The target was a flavodoxin-like domain-containing protein from Gammaproteobacteria. The site was a loop rich in hydrophobic residues, bordered by helices and charged side chains.

Target sequence: MAIIKLLTGSVYGTAEAVATEVQVALEQAGHTVIKAEGLNAVLRDGADAVLVCTSTTGQGDLPDNLQPLYHELKERFPLLGHLAYGIIALGDSSYGDTYCGGGRLMDELLMELTAKRIAEPLFIDACETASPETIAVPWAVEWANQL

Starting minibinder, 74 residues: QRIRRETAAGLTDRQLDRLREQAEKTIEDPEALRRAIEALEAVKRNPDLEPEIVYIETEDGDIGPEITARRRRR

Co-folded model of the target and the binder:
Amino acid sequence: MAIIKLLTGSVYGTAEAVATEVQVALEQAGHTVIKAEGLNAVLRDGADAVLVCTSTTGQGDLPDNLQPLYHELKERFPLLGHLAYGIIALGDSSYGDTYCGGGRLMDELLMELTAKRIAEPLFIDACETASPETIAVPWAVEWANQL
Amino acid sequence: QRIRRETAAGLTDRQLDRLREQAEKTIEDPEALRRAIEALEAVKRNPDLEPEIVYIETEDGDIGPEITARRRRR
């Protein structure tokens, strides 16, 4: 059983819906999942891991509800060597170079802050997947088993 | 007030520069800042050293790091 902080970035609600399904599945597997908002959730209170579930804007950036945390982490540059992390990135392959850019930004930042990258980021193409939770849920359960 | 300690082996020059930049922004005591900068420079020059960062958390959430250099564990 692990304590997992769940960070969600969503533009149209899809990533939030995926994160909700992931949370339910992780809790059913016996983990504690805490929805996290802001820097305090990342830096405090004994979590074993951070799981990021985010979509991407059309410009390749993080959604507005995750972007403040990203910038605060980047500015304060706290070392996070005590945390494992996982990335579930939703993207649209029609955007080419900006595909899953939000998830890539978080992956790069958390790795730079020395968080433990225990799995490759999961990239889900919204153009090819009507039900992204069907991919994200099994992935998250397997990722959490490594904690 | 809560204290969290982090160490990190093998940081790149870029990461060390970012830690220095953060220290310059947040450490108010000139002597503590000088010690933090000296520690980061020592780590940059000596691969047997790693930084130890102490984060002090308050209810307001804001904390300047205290930074020392220590010998790396193997």

In the starting complex, the binder's Leu19, Ile53 and Tyr55 covered the target's Phe77, Pro78 and Leu79. Binder residues Arg4, Glu6, Gln15, Arg18 and Tyr55 hydrogen-bonded to the target backbone, while Arg2, Arg14 and Glu57 formed salt bridges with target Asp45, Glu112 and Arg44, respectively. All structures and binding effects here were computed, and nothing was measured.

## Round 1: T26D/P51L

T26D/P51L was predicted to stabilize the complex and became the working design. In the binder's first helix, Asp26 grazed target Arg76, whereas threonine had made no lasting contact. Position 51, in the second strand, stayed off the interface, and binder Glu6 gained packing against target Leu80. Attraction between aspartate and arginine may have helped, but neither mutation was tested alone.

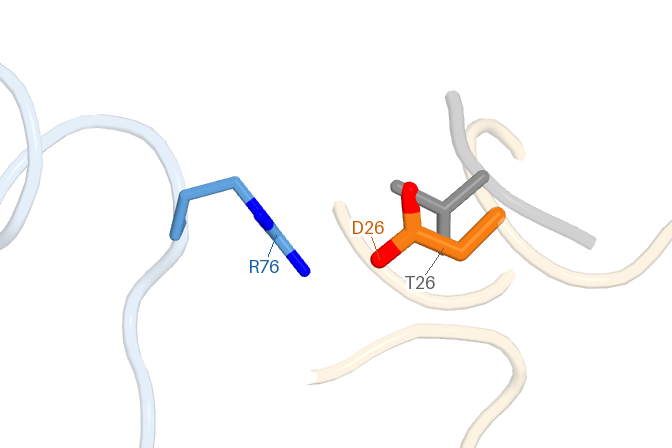
T26D beside target Arg76, with the old side chain in gray, the new one in orange and target residues in blue. Dashes in these pictures mark polar contacts in a single prediction; the text goes by what most predictions agree on, which may be fewer bonds.

## Round 2: I3L

I3L, in the first strand, was expected to hurt and was dropped. Unlike isoleucine, Leu3 rested against target Arg44, but binder Glu57 lost its packing there. Leucine may have competed for that arginine, a cost that new salt bridges to target Arg76 apparently did not repay.

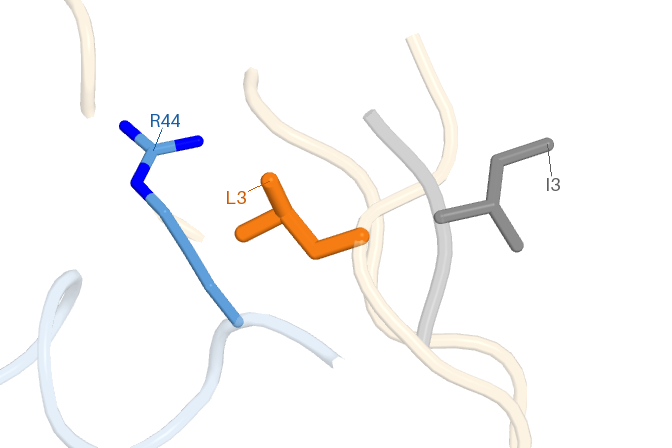
I3L near target Arg44, with the old binder overlaid on the new pose.

## Round 3: R4H/K25R

Predicted binding diminished sharply with R4H/K25R, so the pair was discarded. In the first strand, His4 still lay against target His82 but lost arginine's hydrogen bond to the target's Leu79 backbone, perhaps because histidine is shorter. Arg25, in the first helix, brushed target Glu75, where lysine had held no contact.

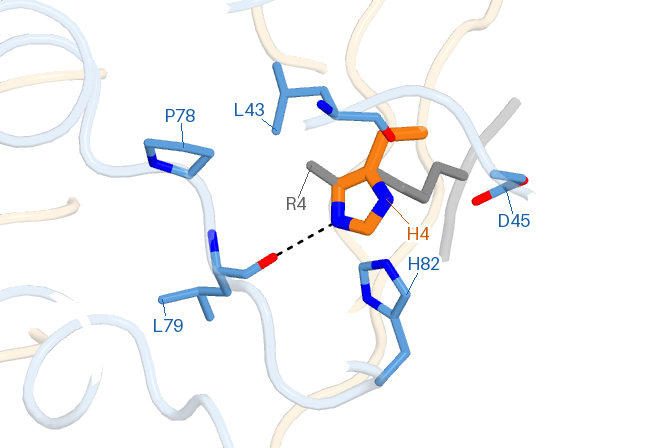
R4H among target Leu43, Asp45, Pro78, Leu79 and His82.

## Round 4: I63V

I63V was expected to make little difference and was not adopted. Ile63, in the third strand, had only skimmed target Arg76, and the smaller valine lost that touch. So marginal a contact probably contributed little.

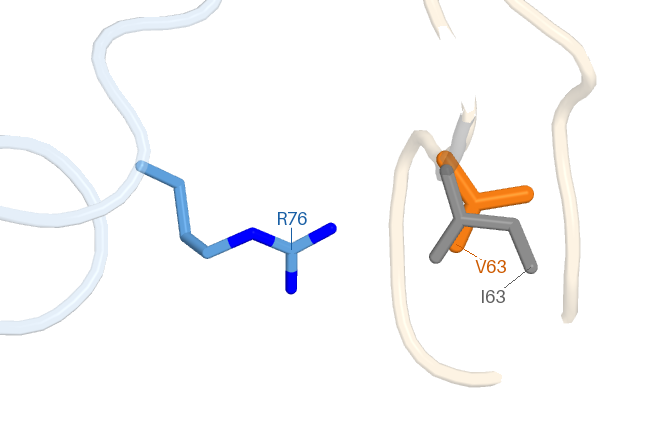
I63V and target Arg76.

## Round 5: I3L/K25R

Together, I3L/K25R were predicted to destabilize the complex greatly, and neither was kept. Both positions had lacked steady contacts; now Leu3 grazed target Asp45 and Arg25 formed a salt bridge with target Glu75. Binder Glu57 again lost its packing on target Arg44. The pair fared worse than I3L alone, suggesting that Arg25 carried a cost despite its well-matched charge.

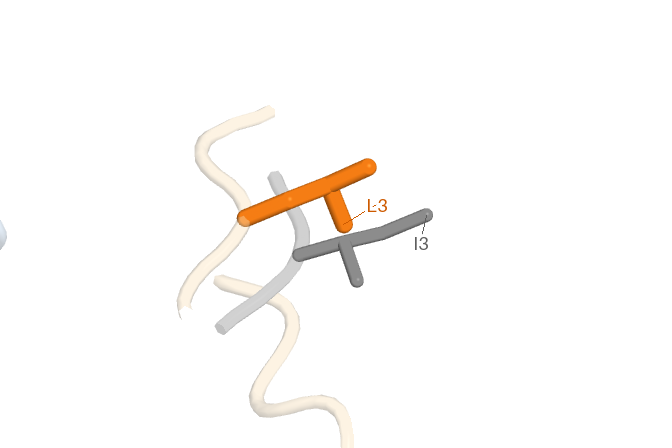
I3L, with no target residue near enough to draw.

## Round 6: Q15H

Q15H was expected to hurt badly and was rejected. From the first helix, Gln15 had packed against target Phe77 and hydrogen-bonded to the backbone of target Glu112. The mutant could not be placed reliably on the target, leaving its contacts unknown. A rigid ring may have been unable to reproduce the reach of glutamine's flexible amide.

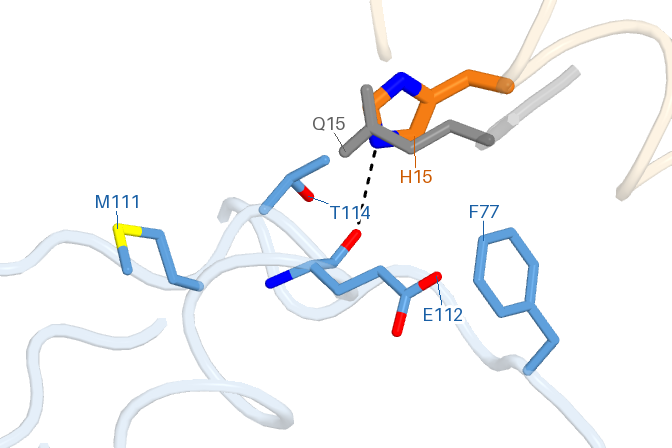
Q15H with target Phe77, Met111, Glu112 and Thr114.

## Round 7: Y55F

Y55F was predicted to diminish binding severely, so tyrosine stayed. This second-strand residue had hydrogen-bonded to the backbone of target Leu79 through its hydroxyl, the only group that phenylalanine lacks. That bond probably helped position the binder, although the mutant's pose was too uncertain to show what changed.

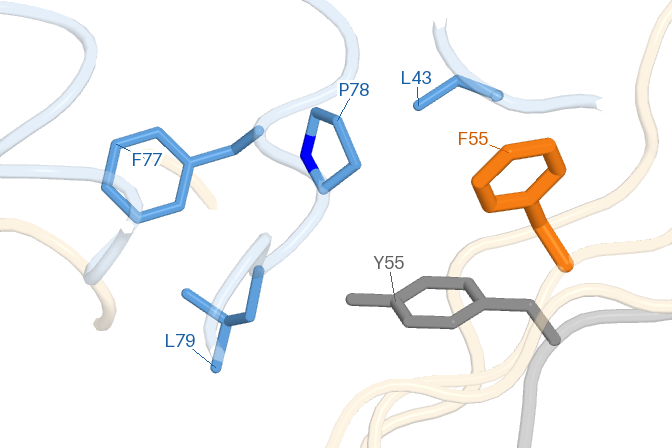
Y55F with target Leu43, Phe77, Pro78 and Leu79.

## Round 8: L19M/I63E

A large destabilization was predicted for L19M/I63E, which was set aside. Met19, in the first helix, covered target Phe77 and Leu79 as leucine had, while Glu63 lost isoleucine's faint contact with target Arg76. These small differences did not explain the result or reveal which mutation was responsible.

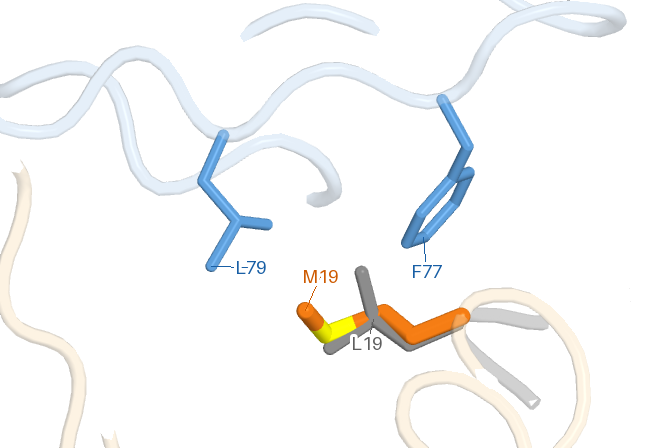
L19M against target Phe77 and Leu79.

## Round 9: R4W/E57Q

R4W/E57Q was expected to hurt greatly and was not retained. Trp4 lay against target Leu43 and Arg44, giving up arginine's contacts with Leu79 and His82. In the second strand, neutral Gln57 lost glutamate's packing and salt bridge with target Arg44. The binder also shifted, plausibly because two anchors had gone at once.

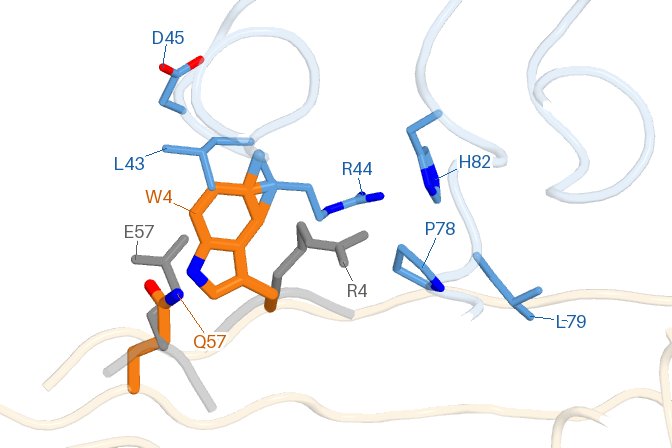
R4W/E57Q among target Leu43, Arg44, Asp45, Pro78, Leu79 and His82.

## Round 10: R18M

With R18M, predicted binding diminished markedly, and the working design stood. Methionine preserved this first-helix position's packing on target Phe77 but lost the hydrogen bond to the backbone of target Lys74. Arginine seemed to do two jobs here, offering both a packing surface and a hydrogen-bond donor, and methionine could do only the first.

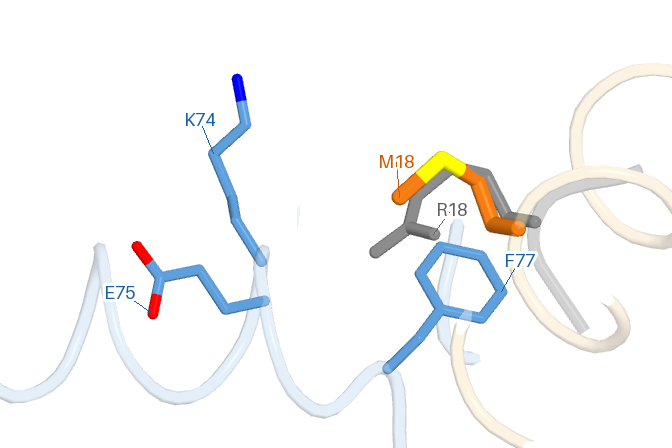
R18M near target Lys74, Glu75 and Phe77.

## Round 11: P65H

P65H was predicted to boost binding and joined the working design. Neither residue at this third-strand position made steady contact with the target. Elsewhere, binder Tyr55 gained packing on target Leu79, the binder's Asp60 backbone hydrogen-bonded to target Arg76, and binder Asp62 formed a salt bridge with target Arg44, though Glu6 left target Leu80. Proline lacks a backbone NH and often disrupts strands, so replacing it may have let the sheet settle more favorably.

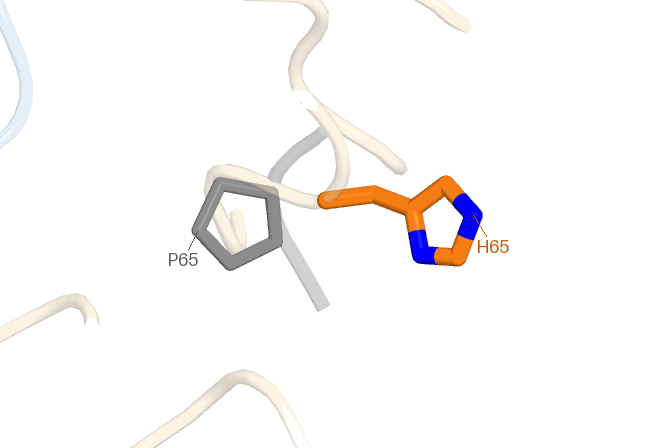
P65H, with no target residue within drawing distance.

## Round 12: R4H

On its own, R4H was predicted to destabilize the complex strongly and was discarded. His4 packed against and hydrogen-bonded to target Asp45 and His82, but arginine's bond to the Leu79 backbone disappeared. Binder Tyr55, Glu57 and Thr58 also lost contacts. The new bonds seemed a poor substitute for the original network.

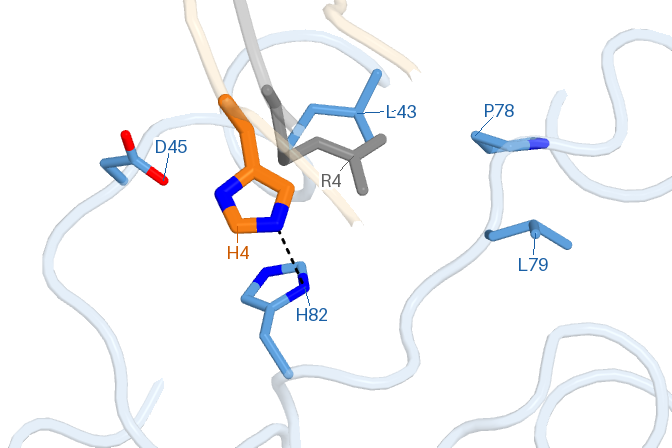
R4H surrounded by target Leu43, Asp45, Pro78, Leu79 and His82.

## Round 13: L33R

L33R, in the second helix, was expected to hurt, so leucine remained. Neither side chain held a target contact, yet binder Tyr55 lost its packing on target Leu79, and binder Glu57 and Thr58 lost contacts with target Arg44, while the first strand gained some. The effect was presumably indirect, perhaps from a charge disturbing the binder's own fold.

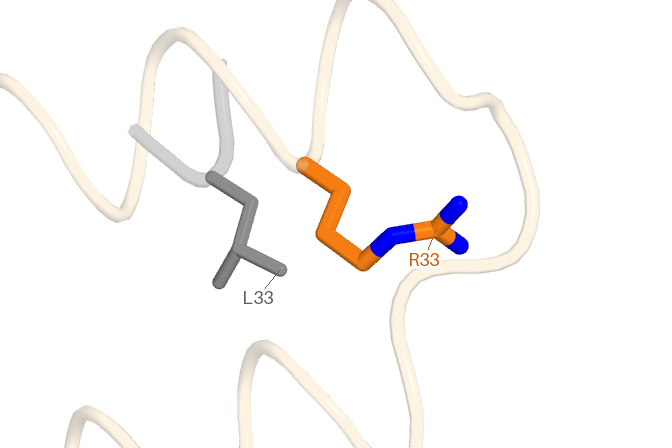
L33R, with no target residue close enough to show.

## Round 14: I3L/R4H

I3L/R4H was predicted to diminish binding and was left behind. Previously unengaged, position 3 packed against target Leu43 and Arg44 and made a backbone-to-backbone hydrogen bond with Asp45. His4 kept arginine's contacts with target Leu79 and His82 and added Leu43. Retaining the Leu79 bond may explain why the setback was milder than with R4H alone, but binder Tyr55, Glu57 and Thr58 still lost contacts.

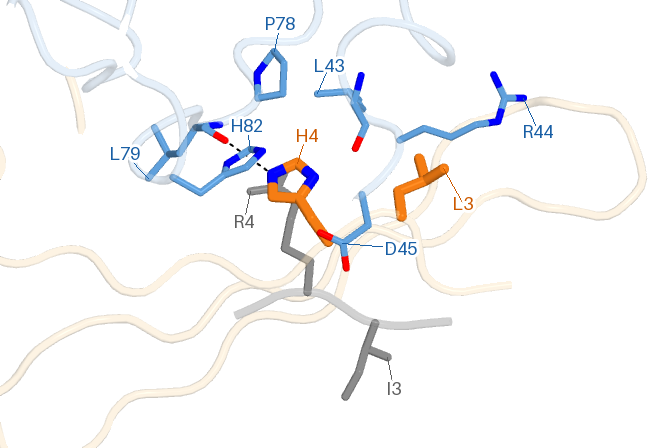
I3L/R4H with target Leu43, Arg44, Asp45, Pro78, Leu79 and His82.

## Round 15: R4H/K25R

R4H/K25R, now alongside His65, was again expected to hurt severely and was rejected. His4 packed against and hydrogen-bonded to target His82 but lost the Leu79 backbone bond, while Arg25 gained only a glancing contact with target Glu75. Binder Arg18 also lost a hydrogen bond to that glutamate's backbone, so two parts of the interface may have suffered.

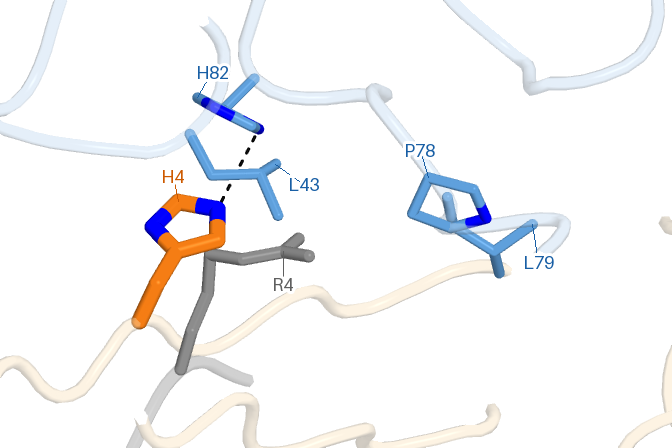
R4H beside target Leu43, Pro78, Leu79 and His82.

## Round 16: I3L/K25R

Repeated with His65 present, I3L/K25R was predicted to destabilize the complex greatly and was dropped. From previously unengaged positions, Leu3 skimmed target Asp45 and Arg25 formed a salt bridge with target Glu75. Meanwhile, binder Glu6, Tyr55 and Glu57 lost packing on target Gly81, Leu79 and Arg44, respectively. Gains at the rim apparently could not offset losses nearer the center.

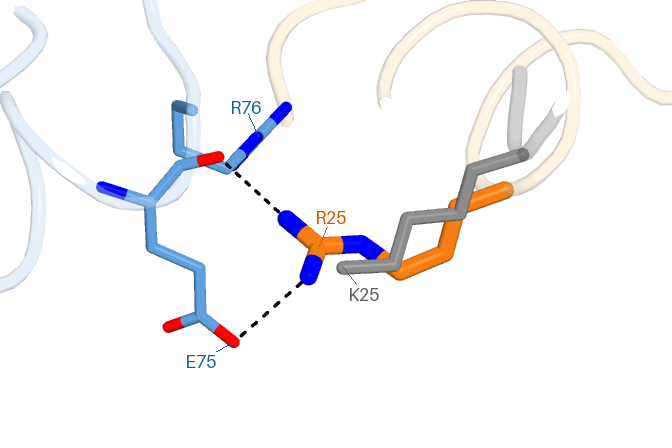
K25R near target Glu75 and Arg76.

## What the predictions favored

The best design carried T26D/P51L/P65H. It was predicted to bind far better than the starting design, with a confidently modelled interface.

Final sequence: QRIRRETAAGLTDRQLDRLREQAEKDIEDPEALRRAIEALEAVKRNPDLELEIVYIETEDGDIGHEITARRRRR

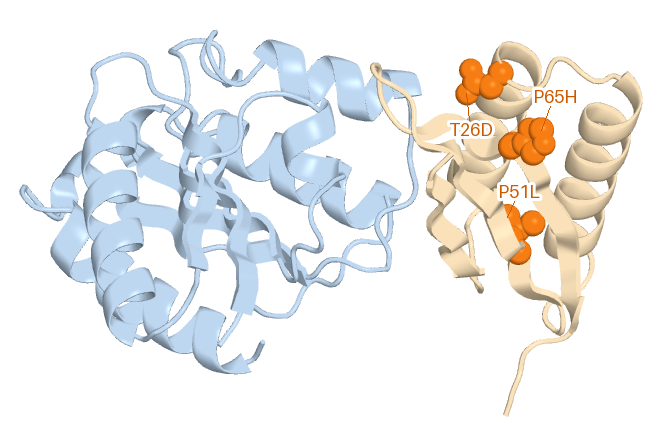
The final complex, with the target in pale blue, the binder in pale orange and side chains that differ from the start as orange spheres.

The predictions favored hydrophobic cover for target Phe77, Pro78 and Leu79, supplied by binder Leu19, Ile53 and Tyr55, together with side chains able to hydrogen-bond to the target backbone. Single mutations supported tyrosine at binder position 55, arginine at 4 and 18, and glutamine at 15. Around this center, the binder's acidic Glu57 and Asp62 paired with target Arg44, Arg14 with target Glu112, and Glu6 with target Gly81 and His82, although none of these binder residues was mutated alone. Away from the contact surface, histidine was preferred to proline at position 65.

The models argued against removing those hydrogen-bond donors, and against leucine at binder position 3, arginine at 33 and probably arginine at 25. Extra salt bridges to target Glu75 or Arg76 often appeared in designs with weaker predicted binding, so preserving the packing and backbone bonds around the target's loop appeared to matter more than adding charge pairs at its edge.